# Designing a minibinder for a bacterial DUF4437 protein

An aromatic phenylalanine on a loop is the landmark of this site on a bacterial DUF4437 domain-containing protein. Around it lie prolines, small nonpolar residues and several aspartates, all facing a helical binder of 71 residues.

Target sequence: MRIGWKTSIAVAAAFAVGIAGGITYAKTKLEYVLVPAGSAKFAPVDPKNPGGIQMAVLSGDPRTGPVAFLLKLPKGPAPIHWHSSDYYAFTVEGNTKHWLPGKDAEAKSNPPGTFWFQPGGPTGPHGDECLSDSCVIFIQMPGKFDFTAVADKAPAKK

Starting binder: MRTYREFLLSLPEEQQRELLAKMQALSMSDQMEAARRMQALYDRAAAGGPLSPAQRERLFEAFVRVNDSLA

Computed backbone of the complex, before any changes:
Amino acid sequence: MRIGWKTSIAVAAAFAVGIAGGITYAKTKLEYVLVPAGSAKFAPVDPKNPGGIQMAVLSGDPRTGPVAFLLKLPKGPAPIHWHSSDYYAFTVEGNTKHWLPGKDAEAKSNPPGTFWFQPGGPTGPHGDECLSDSCVIFIQMPGKFDFTAVADKAPAKK
Amino acid sequence: MRTYREFLLSLPEEQQRELLAKMQALSMSDQMEAARRMQALYDRAAAGGPLSPAQRERLFEAFVRVNDSLA
Repeated sequence: MRIGWKTSIAVAAAFAVGIAGGITYAKTKLEYVLVPAGSAKFAPVDPKNPGGIQMAVLSGDPRTGPVAFLLKLPKGPAPIHWHSSDYYAFTVEGNTKHWLPGKDAEAKSNPPGTFWFQPGGPTGPHGDECLSDSCVIFIQMPGKFDFTAVADKAPAKK
Repeated sequence: MRTYREFLLSLPEEQQRELLAKMQALSMSDQMEAARRMQALYDRAAAGGPLSPAQRERLFEAFVRVNDSLA
């Protein structure tokens, strides 16, 4: 690199690129979050059904991912479904049930502290149920939050 | 047979497709509500033992009504 005014130009260009890159990087960086026990802000997923599923976003954005959130579920089953994202889950409150298609009868109650990982996409359909009066599940998705119901089928035979 | 989903799998394929299509047209929250209501209906119907053909037809019709009411 030549000396003098070119050094100034290179510094300015590097600074501008670094600022732009740093700003873009900072806009996607997740921040520190603390939510005290019992203080999560639940809202109905559908405002027309206030007694249905509720969500509390803890970090990130469910429209795009990554996102960490709590789901509060009333007692009862969900339809068999998949999400486009993989997810990690813990039972936080109540007793949950989670199974792969055809394995409902073998699935056991998942008390608080139970962990599972569910692969996303159309090849990852699964069942869920809240066995207690209500359940709270922590979920982390690298991708966005969505829900696609499918037919309940046993796994294909080999 | 223990669940509304197992009952659904025992129906003719046309009826299975009808119920799935109705459920898929609902919002996520309404799909969850439909599943809960159908399970409750199945539990009540099956409490007295295996369902007769007439009881099975009435239960299918009740499932259709649940999904239609949430549409």

All structures and outcomes here are model predictions, untested by experiment. Each round alters the parent sequence, meaning the best design so far, and is judged against it.

## Round 1: M32E

Problem: What happens when M32E puts an acid in the binder's third helix?

Solution: Predicted binding is weaker, and the parent stays. M32 rests against target A78 and F147, whereas E32 touches P79 in a changed binding pose. A carboxylate probably suits this nonpolar patch poorly.

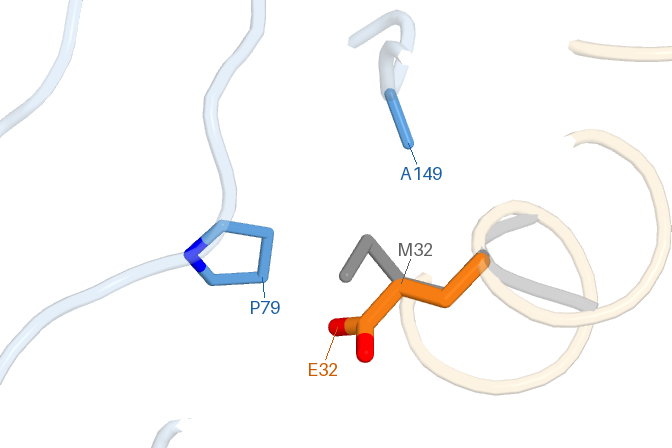
M32E near target P79 and A149, with the old binder overlaid on the new pose, the old side chain gray, the new one orange and target residues blue. In every panel, a dashed line is a polar contact in that particular model; the text follows the consensus of the predictions, so the two can differ.

## Round 2: L9A

Problem: How does L9A, which trims a side chain in the first helix, affect the design?

Solution: It brings a predicted gain and is carried forward. L9 leans on target D152, which A9 only grazes, and binder A35 shifts from target P77 to P79. Removing a greasy group from beside a charge may help, though the contacts do not settle the cause.

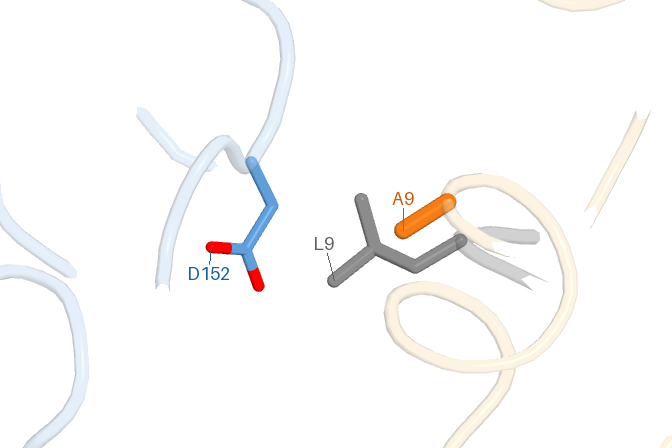
L9A beside target D152.

## Round 3: S29D

Problem: What follows from S29D, early in the third helix?

Solution: Predicted binding is much weaker, so S29 stays. D29 keeps the serine's hydrogen bond to target N49 and adds one to the backbone of I53, but it also brings negative charge close to target D46. Repulsion plausibly outweighs the extra bond.

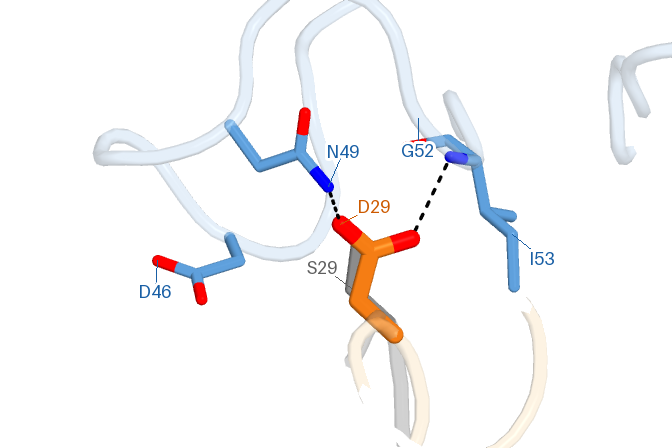
S29D with target D46, N49, G52 and I53.

## Round 4: R5I and S29T

Problem: How does the binder fare with R5I in the first helix and S29T in the third?

Solution: The pair causes a large predicted loss and is dropped. No reliable pose emerges. In the parent, R5 lies against target I80 and W99 and forms salt bridges with D104 and D152, which isoleucine cannot do. Threonine keeps a hydroxyl but adds a branch where S29 bonds to target N49. Either substitution could be responsible.

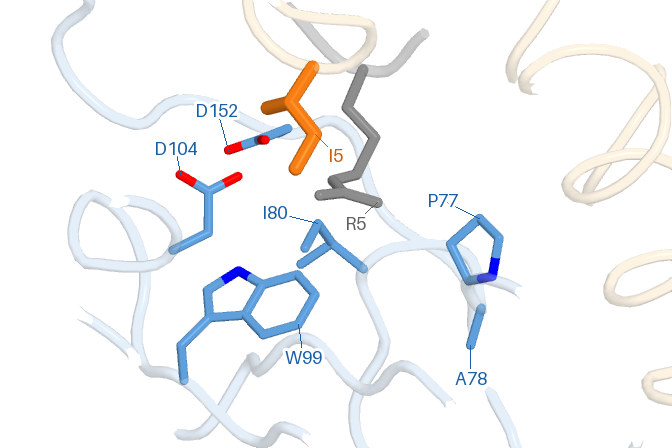
R5I near target I80, W99, D104 and D152, with the variant overlaid on the earlier pose.

## Round 5: L20R and S27N

Problem: What is the effect of L20R in the second helix together with S27N in the following loop?

Solution: Predicted binding weakens sharply, and neither is kept. L20 touches target V150 and A151, while R20 retains only A151. N27 hydrogen-bonds to target D46, which S27 merely brushes. However, the binder loses the R5 salt bridge to target D152, the M23 contact with P79 and the Q24 bond to the A149 backbone. The substitutions' separate effects are unresolved.

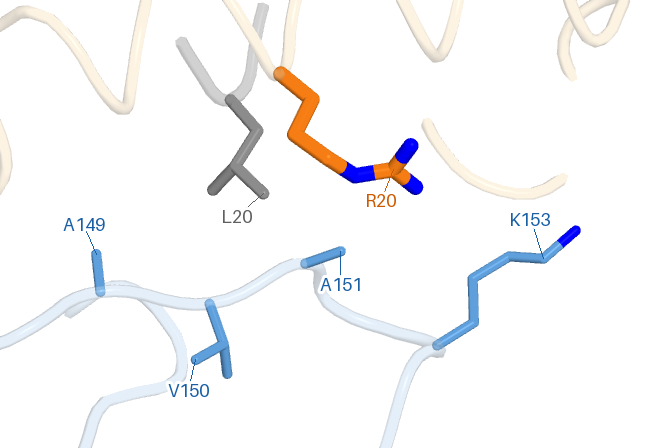
L20R beside target A149, V150, A151 and K153.

## Round 6: L20F

Problem: How does an aromatic ring, introduced by L20F, compare with leucine?

Solution: The result is a large predicted loss, so L20 remains. The variant cannot be placed with confidence. Phenylalanine is nonpolar too, but its rigid ring may fit poorly where leucine meets target V150 and A151.

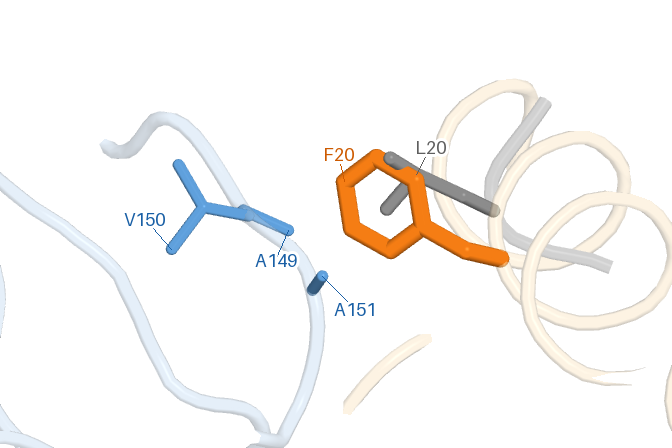
L20F with target A149, V150 and A151.

## Round 7: L20K

Problem: What does L20K do on its own?

Solution: Predicted binding is far weaker, and the parent is unchanged. Like arginine, lysine touches target A151 but loses V150. A long, charged chain seems a poor replacement for leucine's compact nonpolar branch.

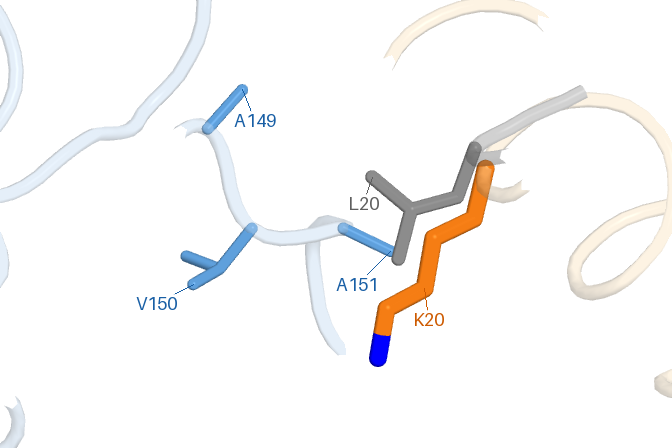
L20K with target A149, V150 and A151.

## Round 8: Q31K and R36K

Problem: What happens when Q31K and R36K place two lysines in the third helix?

Solution: A steep predicted loss rules out the pair. With the pose uncertain, only the old contacts offer clues: Q31 lies against target F147, and R36 against P74 and G76. Lysine adds charge at position 31 and lacks arginine's flat guanidinium group at 36, and either difference might matter.

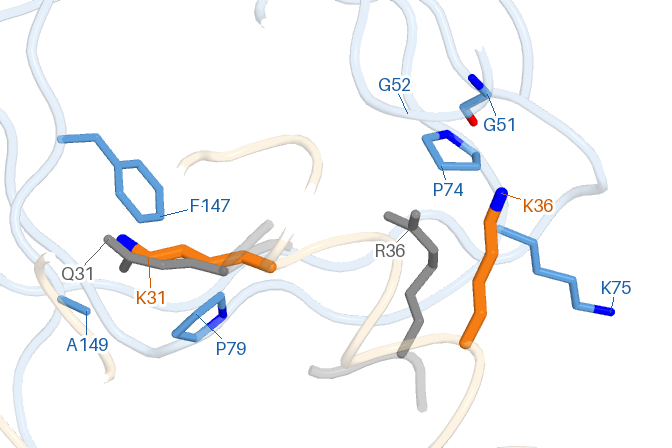
Q31K and R36K near target P74, K75 and F147, with the variant overlaid on the earlier pose.

## Round 9: Y4M and M28F

Problem: Y4M removes a ring from the first helix, and M28F adds one to the third. What is the net effect?

Solution: Predicted binding is much weaker, and both are discarded. The model finds no dependable arrangement. The parent's Y4 covers target P77, and its M28 nestles against F145 and F147. Losing the ring-on-proline contact or crowding the phenylalanines could each explain the result.

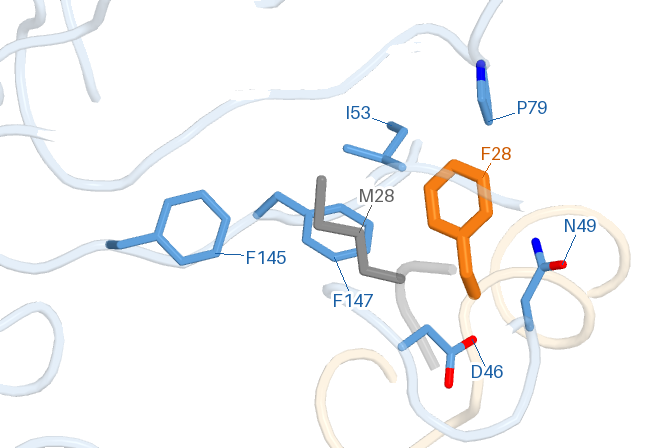
M28F among target I53, P79, F145 and F147.

## Round 10: L20M

Problem: How does L20M, with its flexible nonpolar side chain, fare?

Solution: It produces a large predicted loss, leaving L20 in place. There is no trustworthy pose to inspect. Since phenylalanine, lysine and methionine all do poorly, leucine's particular shape probably matters, either against target V150 and A151 or within the binder's own fold.

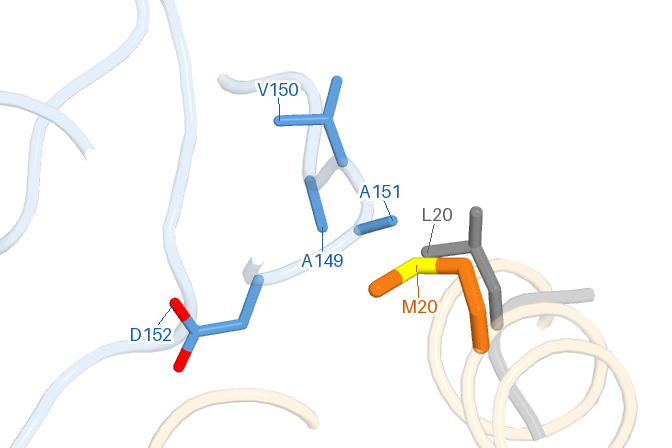
L20M beside target A149, V150, A151 and D152.

## Round 11: M32F

Problem: What comes of M32F, an aromatic substitution in the third helix?

Solution: Predicted binding is stronger, and F32 joins A9 in the parent sequence. The ring keeps methionine's contacts with target A78 and F147 and also reaches I53 and P79. Elsewhere, binder D30 gains a hydrogen bond to target N49, and binder A35 touches P77. A broad nonpolar side chain appears to fill this patch more fully.

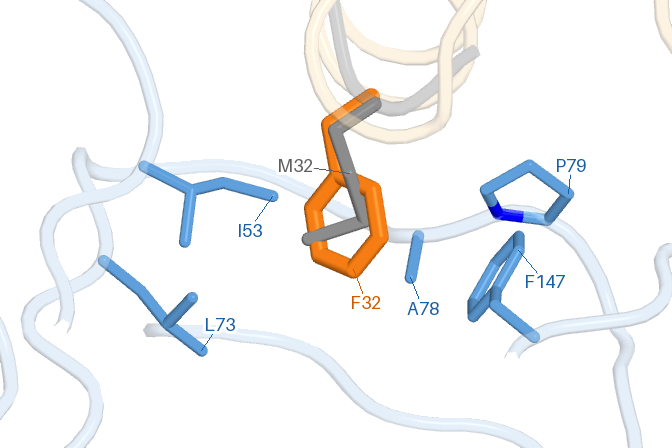
M32F among target I53, L73, A78, P79 and F147.

## Round 12: S29D

Problem: How does S29D behave in a parent that carries F32?

Solution: Again the predicted loss is large, and serine stays. This time no credible pose forms to replace the one in which S29 bonds to target N49. Repulsion from target D46 remains a reasonable inference.

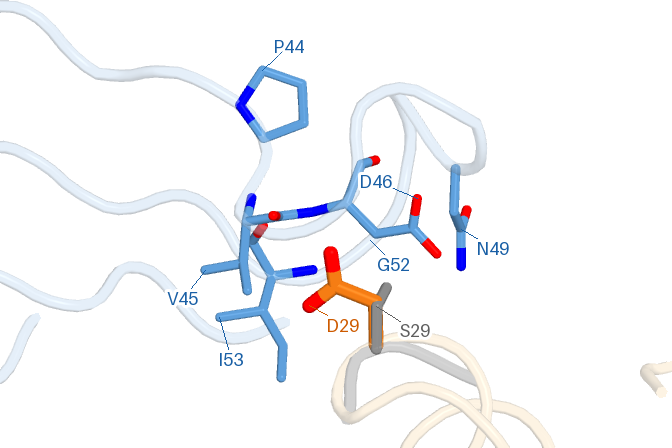
S29D near target D46, N49 and I53, with the variant overlaid on the earlier pose.

## Round 13: A35S and Q39K

Problem: What do A35S and Q39K, a turn apart in the third helix, do together?

Solution: They yield a predicted gain, and both are retained. A35 touches target P77, A78 and P79. S35 stays against A78 and P79 while hydrogen-bonding to the backbone of P77 and A78. K39 contacts P77, as Q39 does.

The first helix adjusts too. Binder R5 bonds to the target A78 backbone and exchanges its D104 salt bridge for simple contact, while binder L8 picks up contact with target D152. Serine's bonds are an appealing explanation, but neither substitution is tested alone.

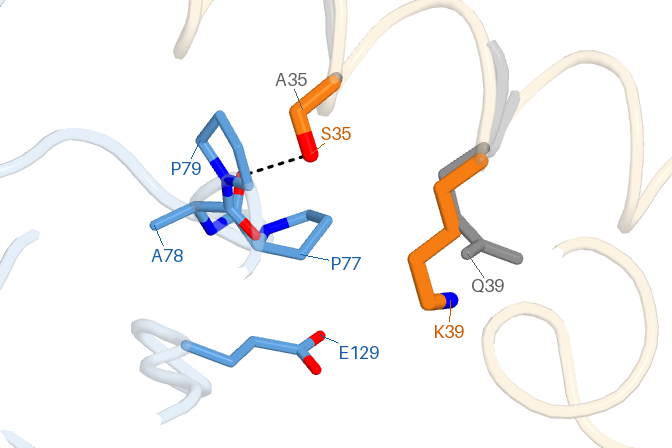
A35S and Q39K with target P77, A78, P79 and E129.

## Round 14: F32L

Problem: What changes when F32L replaces the ring with a branched chain?

Solution: Predicted binding becomes far weaker, so F32 is kept. L32 still meets target I53, A78 and F147 but misses P79, and binder S35 loses its bond to the A78 backbone. The ring probably spans the whole patch and helps hold the nearby serine in position.

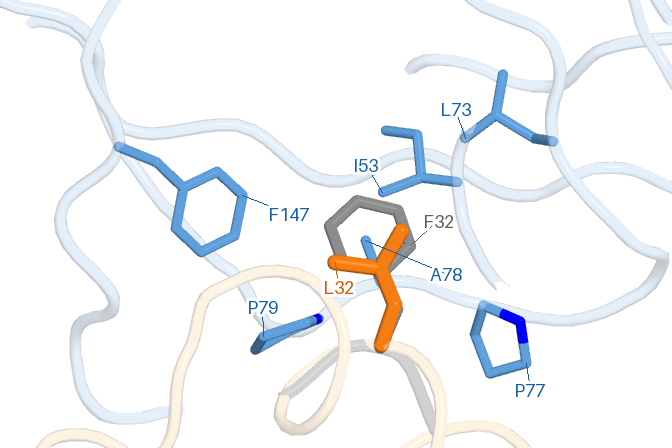
F32L among target I53, A78, P79 and F147.

## Round 15: R5L

Problem: How does the design respond to R5L in the first helix?

Solution: Predicted binding is weaker, and R5 remains. Arginine touches target I80, W99 and D104, bonds to the A78 backbone and forms a salt bridge with D152. Leucine keeps only the D104 contact. Binder M1 now meets target P77, W99 and D104, but binder L8 and A9 lose D152, and A9 also loses A154. As the earlier pair containing R5I hints, this spot seems to need arginine's reach and charge.

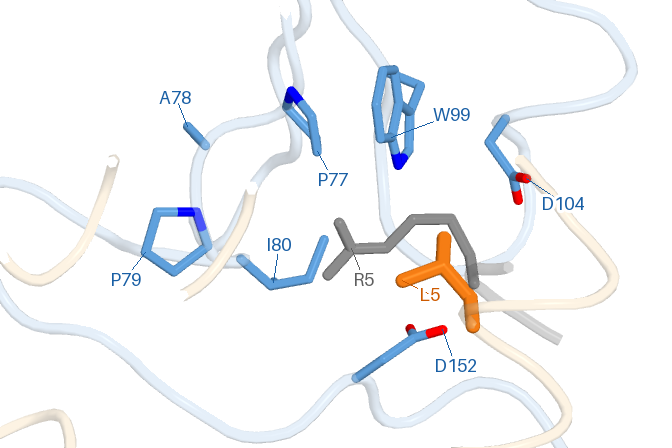
R5L near target A78, I80, W99, D104 and D152.

## Round 16: R36D

Problem: What results when R36D reverses a charge in the third helix?

Solution: The predicted loss is large, and the parent stands. The variant's placement is unreliable. R36 lies along target P74 and G76, which a short aspartate probably cannot cover. Arginine has no salt bridge here, so length and shape may matter as much as charge.

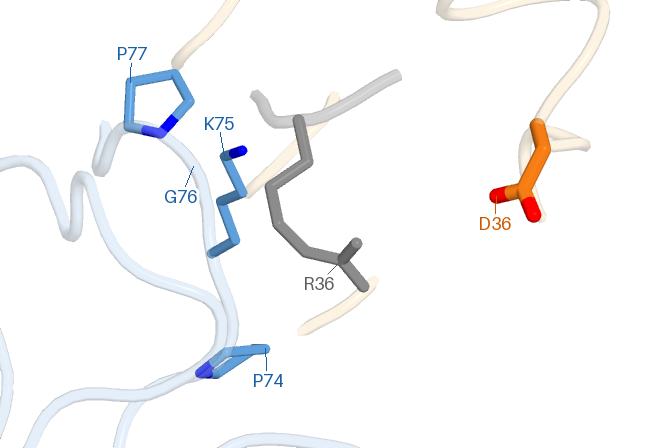
R36D near target P74, K75, G76 and P77, with the variant overlaid on the earlier pose.

## The final design

The best design overall comes from round 13 and carries L9A, M32F, A35S and Q39K. Its predicted binding is far stronger than the starting binder's, and its interface is modelled with confidence.

Final binder: MRTYREFLASLPEEQQRELLAKMQALSMSDQFEASRRMKALYDRAAAGGPLSPAQRERLFEAFVRVNDSLA

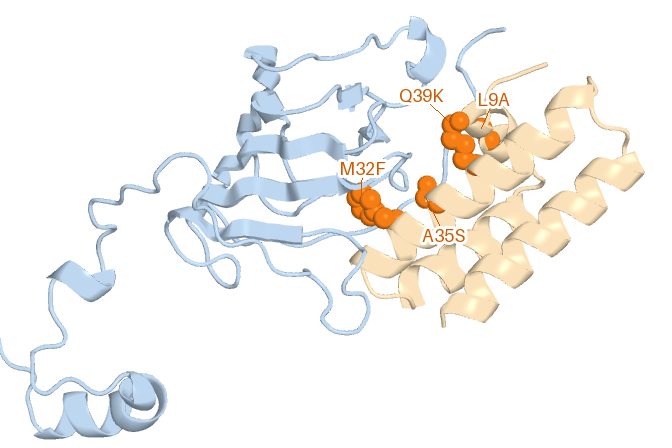
The whole final complex, with the target pale blue, the binder pale orange and side chains that differ from the start as orange spheres.

## What this target wants from a binder

The predictions favor a nonpolar center, with binder F32 spanning target I53, A78, P79 and F147, supported by binder M28 and Q31. Binder position 20 does best with leucine against target A149, V150 and A151.

Around that center, they favor arginine at binder position 5, reaching target W99 and D152, and at 36, along target P74 and G76. Position 9 prefers alanine to leucine, and position 29 suits a neutral serine bonding to target N49. Binder S35 and K39 are favored as a pair beside target P77.

The modelled results argue against acids at binder positions 29, 32 and 36, leucine at 5 or 32, and even similarly nonpolar replacements for L20. Extra hydrogen bonds do not guarantee a predicted gain, especially when they bring like charges together.